Antibody replacements at a helical site on dynein light chain

A lysine projects from a helix of the target, dynein light chain from Cafeteria roenbergensis, amid a mix of charged and hydrophobic side chains. The binder is an antibody Fv, numbered sequentially along each chain. Its residues are marked heavy-chain or light-chain, and unmarked residues belong to the target. Every effect described rests on a model's rating of a predicted interface, so structures and outcomes are computed rather than measured.

Target sequence: MSDTKRVRIGTAVVNISTMSPAMARQAVDLATKAVRNEFTEKEMAAAIKAGMKELHPADTWHCFVGRKFSCYVSYEDGKFIYFYLGQMGVVVFAS

Starting design and first reference: VH: QVQLQQPGAELVKPGASVKLSCKASGYNFKFYFMHWVKQRPGHGLEWIGEISPRRGNKNYNEKIQKKATLTADKSSSTAFMQLSSLTSEDSAVYYCARSFLILAMDVWGAGTTVTVSS VL: DILLTQSPAILSVSPGERVSFSCRASQSVESSLHWYQQRTNGSPRLLIKYASRTVSGIPSRFSGSGSGTDFTLSINSVESEDIANYYCQQTFDDSLTFGSGTKLEIK

Backbone model:
Amino acid sequence: MSDTKRVRIGTAVVNISTMSPAMARQAVDLATKAVRNEFTEKEMAAAIKAGMKELHPADTWHCFVGRKFSCYVSYEDGKFIYFYLGQMGVVVFAS
Amino acid sequence: QVQLQQPGAELVKPGASVKLSCKASGYNFKFYFMHWVKQRPGHGLEWIGEISPRRGNKNYNEKIQKKATLTADKSSSTAFMQLSSLTSEDSAVYYCARSFLILAMDVWGAGTTVTVSS
Amino acid sequence: DILLTQSPAILSVSPGERVSFSCRASQSVESSLHWYQQRTNGSPRLLIKYASRTVSGIPSRFSGSGSGTDFTLSINSVESEDIANYYCQQTFDDSLTFGSGTKLEIK
Repeated sequence: MSDTKRVRIGTAVVNISTMSPAMARQAVDLATKAVRNEFTEKEMAAAIKAGMKELHPADTWHCFVGRKFSCYVSYEDGKFIYFYLGQMGVVVFAS
Repeated sequence: QVQLQQPGAELVKPGASVKLSCKASGYNFKFYFMHWVKQRPGHGLEWIGEISPRRGNKNYNEKIQKKATLTADKSSSTAFMQLSSLTSEDSAVYYCARSFLILAMDVWGAGTTVTVSS
Repeated sequence: DILLTQSPAILSVSPGERVSFSCRASQSVESSLHWYQQRTNGSPRLLIKYASRTVSGIPSRFSGSGSGTDFTLSINSVESEDIANYYCQQTFDDSLTFGSGTKLEIK
């Protein structure tokens, strides 16, 4: 563990990100708005994917949302983020 | 086709309340936030607040005096804004507009003109 | 709240001229800035989203640029139907704000 503090974007704790700061914020903000409005995990994943497509239409986006999962994916350089909102894990990437 | 329908006009007396409606059609109402925007004659646009129709979560503009109460009815796909204790300062056109989460307001209603007169 | 300052308040140009509208944010909004057109007696309509992204159904003479704090909407050849008020708006934070507006007049 680095001696740096946890990386945060708003209330999200970032586990790993290859995204620019602006793109990472967009992904986190989409998820945060969905959580505040009590979207289900399926609704969150669909909404975040749709929101990233609107913000970055040249890319093909994917999203995982859940409290306990593992993933290992291929992604476009600079277009992967994995963060937590409380106990909810969120992965967003383009491929 | 995505549409937001608002009644054209409301005439009300000072001190009264009015409930404005915004009926949505052509999209899944529960996934879009509904915003309300005030425009006084000869003035710019002022954001009043937003409501999520799914659970009724609200976010109001804290910089202005609270006059509005936002509600929504999923079964009729209708958003409402009640304005209370009306004064002449509340005479304005009130628009509803939708947004997908944090995205731009892509569809607007035609607006309801509220006139407060004695 | 993020203040959006639009200048000038009124632009008066001849048909066919290029015109530019300025919007300055009091703090960075990154690219979360949008432009709306409102014709007399009309409701606002979205012209440009996310600083520079075109919107379906909007004439190609409209364009947007900028990021951070300084944003520009441009019309490369103004037409009479472009007489309207133009507003910028930010969605960067939860306290949404509009600019004060710029009125376009045709000489």

Round 1 combines heavy-chain Glu50Pro and Phe100Arg. The original glutamate forms a salt bridge with Lys33, and the phenylalanine rests on Ala47 and Ala50. The calculation strongly disfavors the pair. Neither new residue holds a contact, so losing both charge pairing and hydrophobic cover is the likely cost.

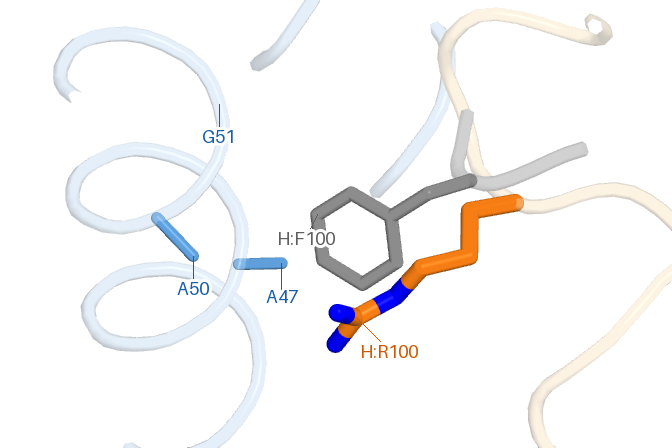
Heavy-chain Phe100Arg is shown near Ala47, Ala50 and Gly51, with the old side chain gray, the new one orange and target residues blue. Throughout, dashed lines are the polar contacts of just the one model drawn; a bond that most other predictions lack is treated as absent in the text.

Round 2 makes heavy-chain Ser52Phe and Phe100Gly with light-chain Phe92Tyr, at residues touching Asn37, the two alanines and Arg25, respectively. This set is strongly disfavored. The pose shifts, the new phenylalanine meets Phe39, the glycine and tyrosine make no lasting contact, and the Lys33 salt bridge disappears. Added bulk in one place and a gap in another may unseat the antibody.

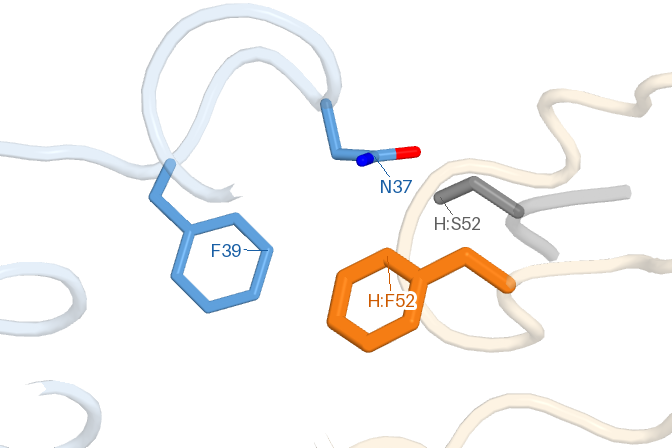
Heavy-chain Ser52Phe is shown with Asn37 and Phe39.

In round 3, heavy-chain Glu50Ser and light-chain Phe92Leu replace partners of Lys33 and Arg25. The calculation favors the reference by a wide margin. No reliable pose emerges, so contacts cannot explain the result.

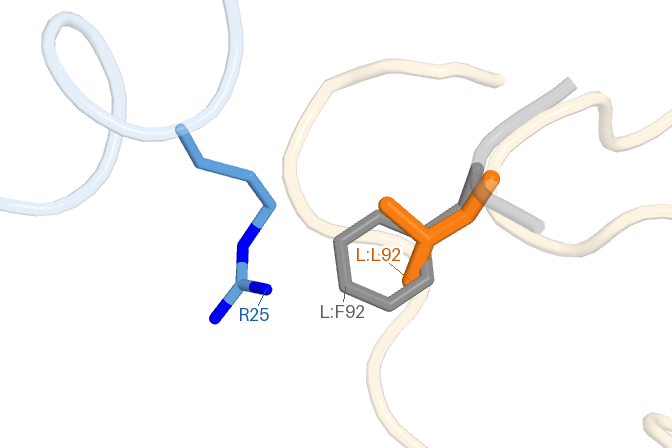
Light-chain Phe92Leu is laid onto the earlier design's pose beside Arg25.

Round 4 brings heavy-chain Phe31Leu, Phe33Met and Arg54Glu. The first ring touches Phe39 and Glu43, the second Lys33 and Asn37, and the arginine contacts Glu38 and Phe39 while pairing with Glu43. The calculation has no real preference. Leucine keeps Phe39, methionine keeps both partners, and glutamate disengages, suggesting that the Glu43 salt bridge is dispensable here.

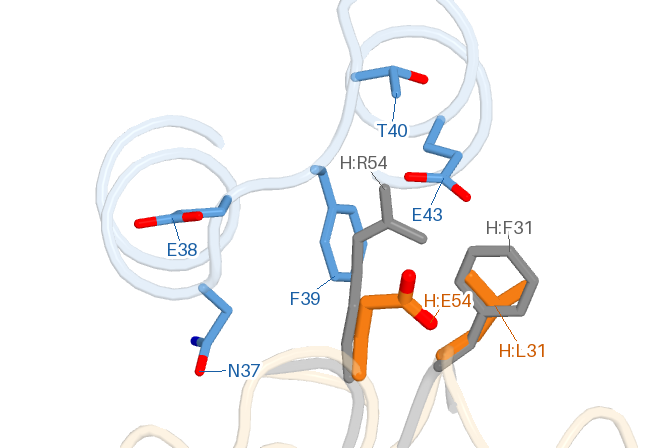
Heavy-chain Arg54Glu and Phe31Leu appear with Glu38, Phe39 and Glu43.

Round 5 joins heavy-chain Phe33Ile, beside Lys33 and Asn37, to light-chain Arg53Tyr and Asp94Arg. The old arginine hydrogen-bonds to the backbone of Glu54 and Leu55, and the aspartate pairs with Arg36. The variant is disfavored. Isoleucine retains only Lys33, tyrosine lies against Leu55 and His56, and the new arginine sits by Arg36, where like charges probably repel.

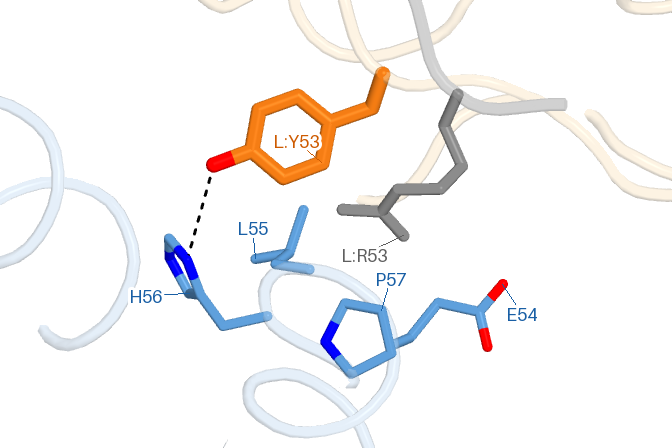
Light-chain Arg53Tyr is shown with Glu54, Leu55, His56 and Pro57.

Round 6 tries heavy-chain Arg54Lys with light-chain Arg53Gly and Asp94Asn, changing partners of Glu43, Leu55 and Arg36. The result is about level with the reference. Lysine preserves the Glu43 salt bridge, while glycine lets go and asparagine only grazes Lys33 and Arg36. Both light-chain contacts therefore seem expendable in this combination.

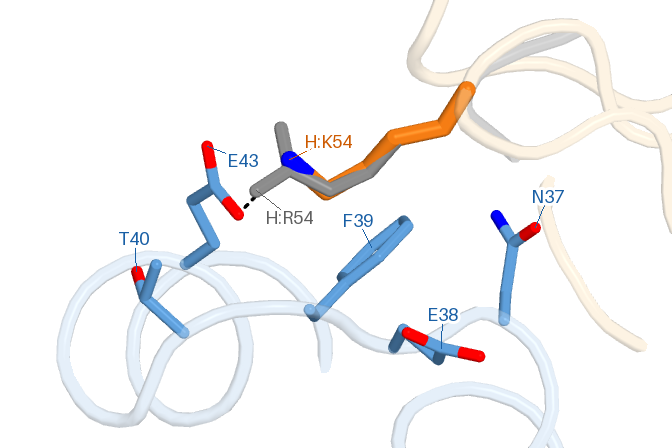
Heavy-chain Arg54Lys appears beside Glu38, Phe39 and Glu43.

Round 7 pairs heavy-chain Phe33Leu, at Lys33 and Asn37, with heavy-chain Leu103Glu, where the leucine lies against Glu54 and Leu55. The calculation heavily disfavors it. The new leucine hardly reaches its partners, and the glutamate loses Leu55 while staying near Glu54. Repulsion between the acids probably compounds the lost packing.

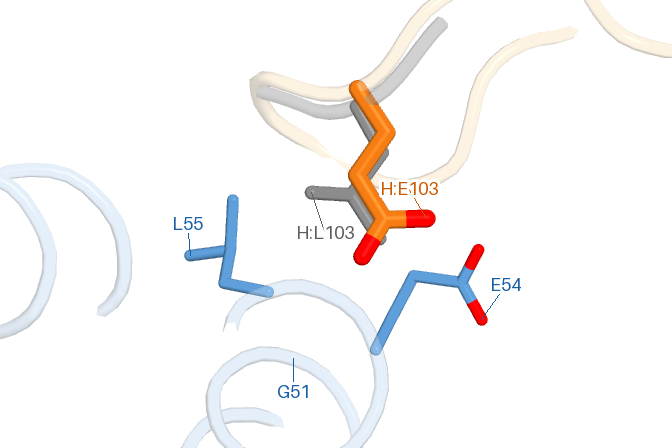
Heavy-chain Leu103Glu is shown with Gly51, Glu54 and Leu55.

Round 8 makes heavy-chain Ile102Gly with light-chain Tyr50Leu and Asp94Ser. The isoleucine covers Asp29, Leu30 and Lys33, the tyrosine covers Glu54 and Leu55, and the aspartate pairs with Arg36. These replacements are strongly disfavored. Glycine and serine merely brush the target, leucine keeps only Leu55, and Lys33 loses its salt bridge. The smaller side chains likely leave the helix poorly supported.

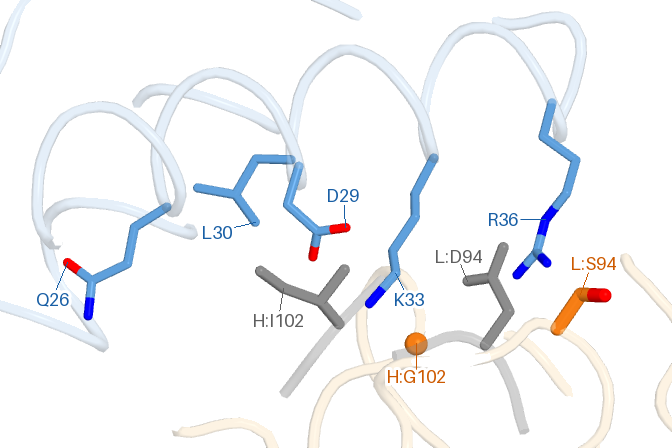
Heavy-chain Ile102Gly and light-chain Asp94Ser appear with Asp29, Leu30, Lys33 and Arg36.

In round 9, heavy-chain Lys30Arg and Leu103Gln replace a lysine that skims Glu43 and the leucine on Glu54 and Leu55. The calculation disfavors them by a large margin. Arginine gains a salt bridge to Glu43 and a backbone hydrogen bond to Asn37, but glutamine loses Leu55. Together with round 7, this suggests that Leu55 needs a hydrophobic neighbor here.

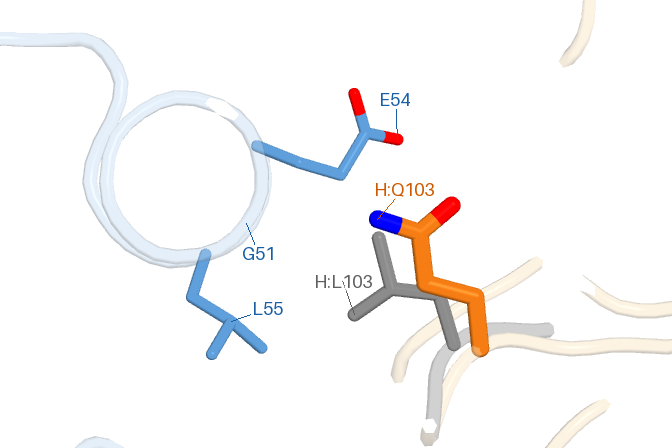
Heavy-chain Leu103Gln is shown beside Gly51, Glu54 and Leu55.

Round 10 combines heavy-chain Ile102Phe and Leu103Phe, over the Leu30 and Leu55 patches, with light-chain Asp94Asn at Arg36. The combination is disfavored. Both rings keep the old contacts and the second adds Leu30 and Gly51, while asparagine scarcely reaches Arg36. Neighboring heavy-chain Leu101 loses Phe39 and Ala47, so the extra bulk may displace part of the CDR-H3 loop.

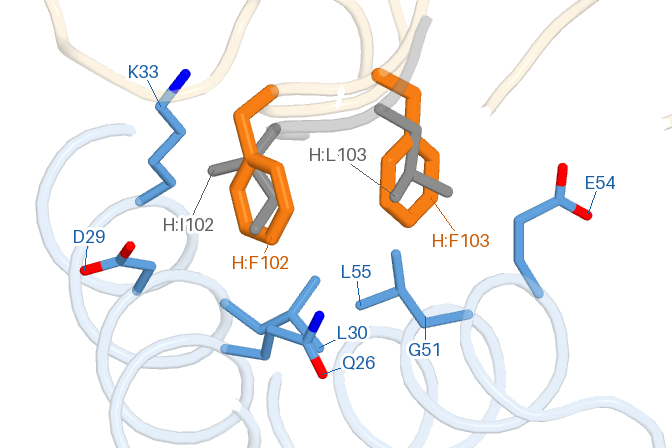
Heavy-chain Ile102Phe and Leu103Phe appear with Asp29, Leu30, Lys33, Gly51, Glu54 and Leu55.

Round 11 introduces heavy-chain Phe33Asp, Arg54Lys and Lys58Thr. The ring lies against Lys33 and Asn37, the arginine engages Glu38, Phe39 and Glu43, and the old lysine has no stable contact. The calculation favors this variant, which becomes the reference. Aspartate forms a salt bridge with Lys33 and a hydrogen bond with Asn37, the new lysine keeps the arginine's partners, and threonine stays free. Giving two polar groups a complementary partner is a plausible reason, though no replacement is tested alone.

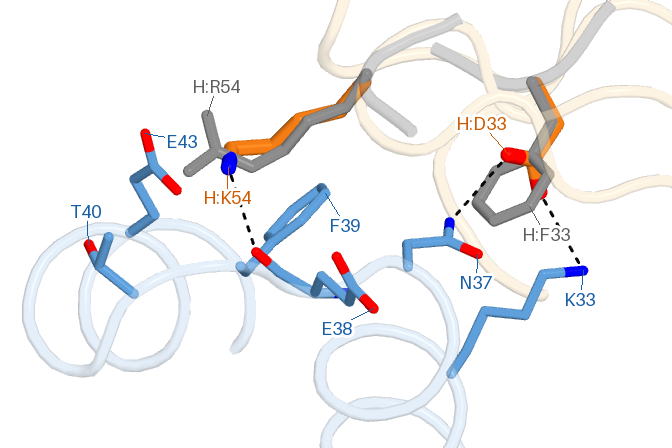
Heavy-chain Arg54Lys and Phe33Asp are shown with Lys33, Asn37, Glu38, Phe39 and Glu43.

Round 12 makes heavy-chain Asn57Leu and light-chain Arg53Glu. In the new reference, the asparagine hydrogen-bonds to Asn37, and the arginine touches Pro57 and the Leu55 backbone. The pair is strongly disfavored. Leucine leans on Arg36 and Asn37, heavy-chain Asp33 loses its bond to Asn37, and glutamate nearly detaches. Leaving Asn37 short of polar partners may be costly, as may an acid near Glu54.

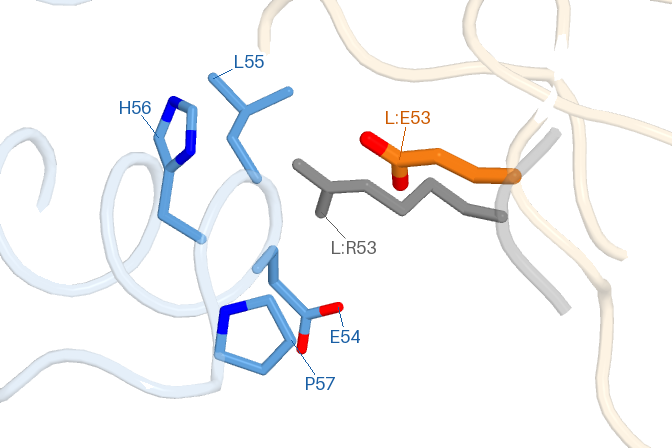
Light-chain Arg53Glu appears with Glu54, Leu55, His56 and Pro57.

In round 13, heavy-chain Ser52Asn and light-chain Asp94Glu alter residues bonded to Asn37 and Arg36. The calculation is essentially indifferent. Asparagine touches Asn37 without the hydrogen bond, and glutamate keeps the salt bridge, so similar chemistry appears to suffice.

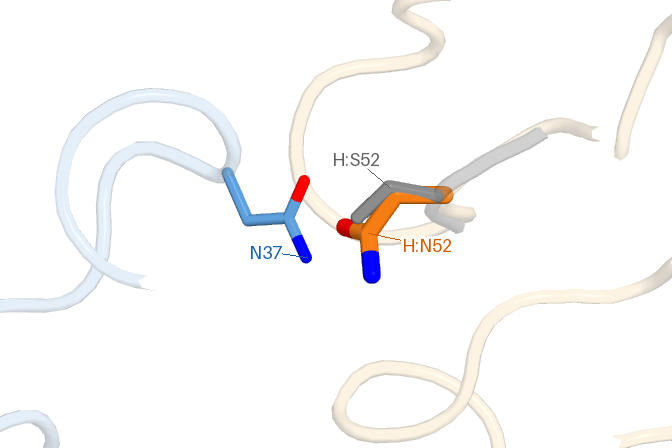
Heavy-chain Ser52Asn is shown beside Asn37.

Round 14 tries heavy-chain Phe31Ser, Asn57Trp and Ile102Val, whose original partners include Phe39, Asn37 and Leu30, respectively. The calculation disfavors the set. Serine loses contact, tryptophan turns to Arg36, and valine keeps the isoleucine's partners. Lost packing on Phe39 and rearranged bonds around Glu38 could each contribute.

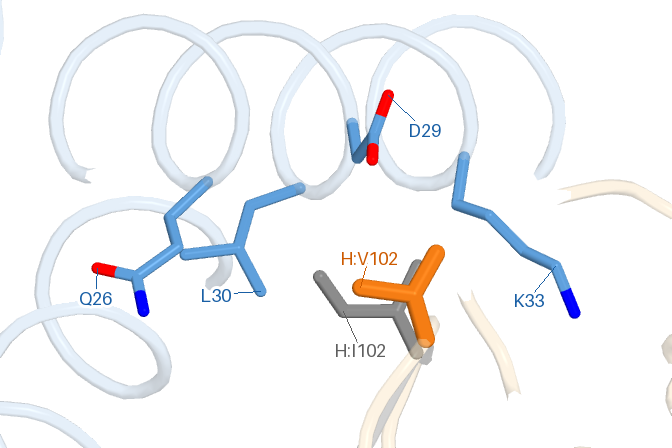
Heavy-chain Ile102Val appears with Gln26, Asp29, Leu30 and Lys33.

Round 15 pairs heavy-chain Asn57Thr, at Asn37, with heavy-chain Leu101Phe, where the leucine nestles among Leu30, Lys33, Phe39 and Ala47. The reference is favored over it. The ring adds Ala34, but threonine makes only glancing contact, heavy-chain Asp33 loses Asn37, and heavy-chain Ile102 loses Lys33. The extra packing apparently fails to repay the disturbance around it.

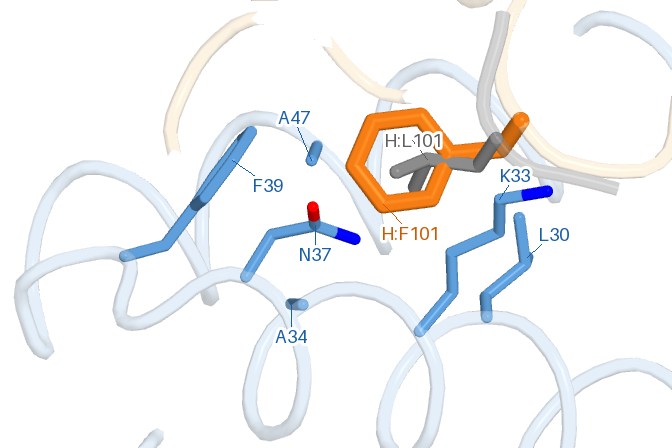
Heavy-chain Leu101Phe is shown among Leu30, Lys33, Ala34, Phe39 and Ala47.

Round 16 makes heavy-chain Arg55Lys and light-chain Glu30Leu, at residues forming salt bridges with Glu38 and Arg25. The pair is favored by the calculation and is carried into the reference. Both bridges give way to packing on the same partners, and heavy-chain Asn57 moves its hydrogen bond from Asn37 to Glu38. Leucine may suit the hydrocarbon stem of Arg25, but either replacement could be responsible.

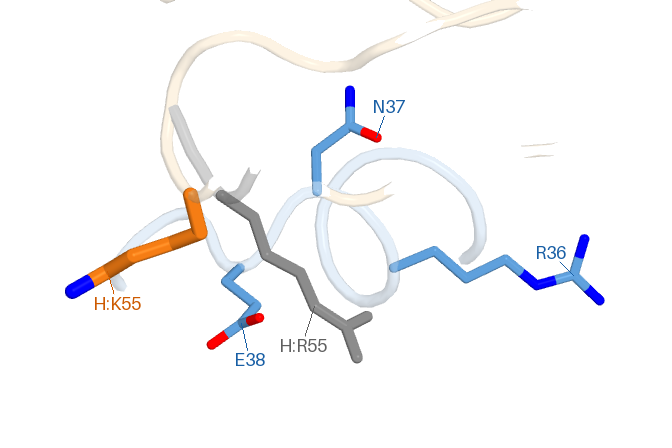
Heavy-chain Arg55Lys appears with Arg36, Asn37 and Glu38.

Round 17 brings light-chain Ser31Asn and Thr54Leu. The serine grazes Ala22 and Gln26, and the threonine has no lasting contact. Neither design is clearly favored. Contacts stay as they were, probably because both positions are peripheral.

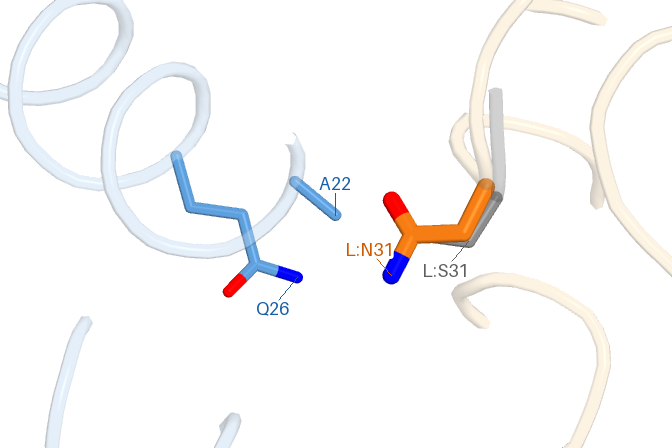
Light-chain Ser31Asn is shown with Ala22 and Gln26.

In round 18, heavy-chain Asp33Phe and Lys54Arg restore two starting residues. The aspartate bonds to Lys33 and Asn37, and the lysine engages Glu38, Phe39 and Glu43. The calculation strongly disfavors the reversal. Phenylalanine offers only packing, while arginine keeps the Glu43 salt bridge. Since heavy-chain position 54 changes without net effect in rounds 4 and 6, the aspartate is probably the greater loss, although it is never isolated.

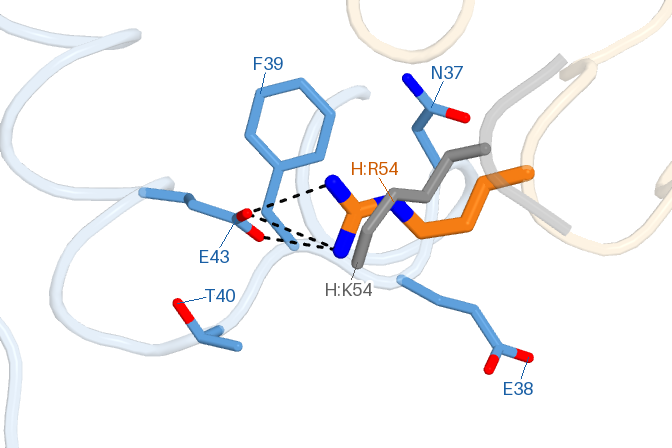
Heavy-chain Lys54Arg appears with Asn37, Glu38, Phe39 and Glu43.

The best design is the reference from round 16, carrying heavy-chain Phe33Asp, Arg54Lys, Arg55Lys and Lys58Thr with light-chain Glu30Leu. The calculation strongly favors it over the start, and its interface is predicted with confidence.

Final sequence: VH: QVQLQQPGAELVKPGASVKLSCKASGYNFKFYDMHWVKQRPGHGLEWIGEISPKKGNTNYNEKIQKKATLTADKSSSTAFMQLSSLTSEDSAVYYCARSFLILAMDVWGAGTTVTVSS VL: DILLTQSPAILSVSPGERVSFSCRASQSVLSSLHWYQQRTNGSPRLLIKYASRTVSGIPSRFSGSGSGTDFTLSINSVESEDIANYYCQQTFDDSLTFGSGTKLEIK

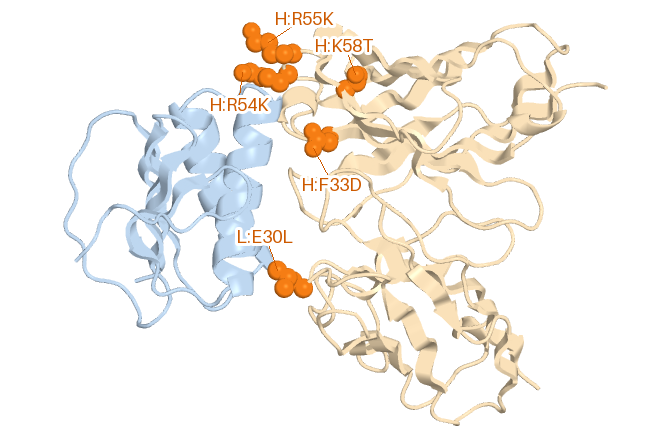
The whole final complex is shown with the target pale blue, the binder pale orange and side chains that differ from the start as orange spheres.

Against this target, the predictions favor a polar cluster beside a closely fitted hydrophobic loop. Acids at heavy-chain positions 33 and 50 pair with Lys33, while heavy-chain Asp33 and Asn57 supply hydrogen bonds to Asn37 and Glu38. Heavy-chain Phe100, Leu101, Ile102 and Leu103 cover the surface formed by Leu30, Phe39, Ala47, Ala50 and Leu55, flanked by heavy-chain Phe31 and light-chain Tyr50 and Phe92. The edges appear more forgiving, with lysines at heavy-chain positions 54 and 55 and leucine at light-chain position 30 in the preferred combination.

The replacements come in groups, so what to avoid is inferred. The predictions disfavor designs that remove an acid from Lys33, put glycine, polar residues or extra rings into the hydrophobic loop, replace heavy-chain Asn57, or set a like charge beside Arg36 or Glu54.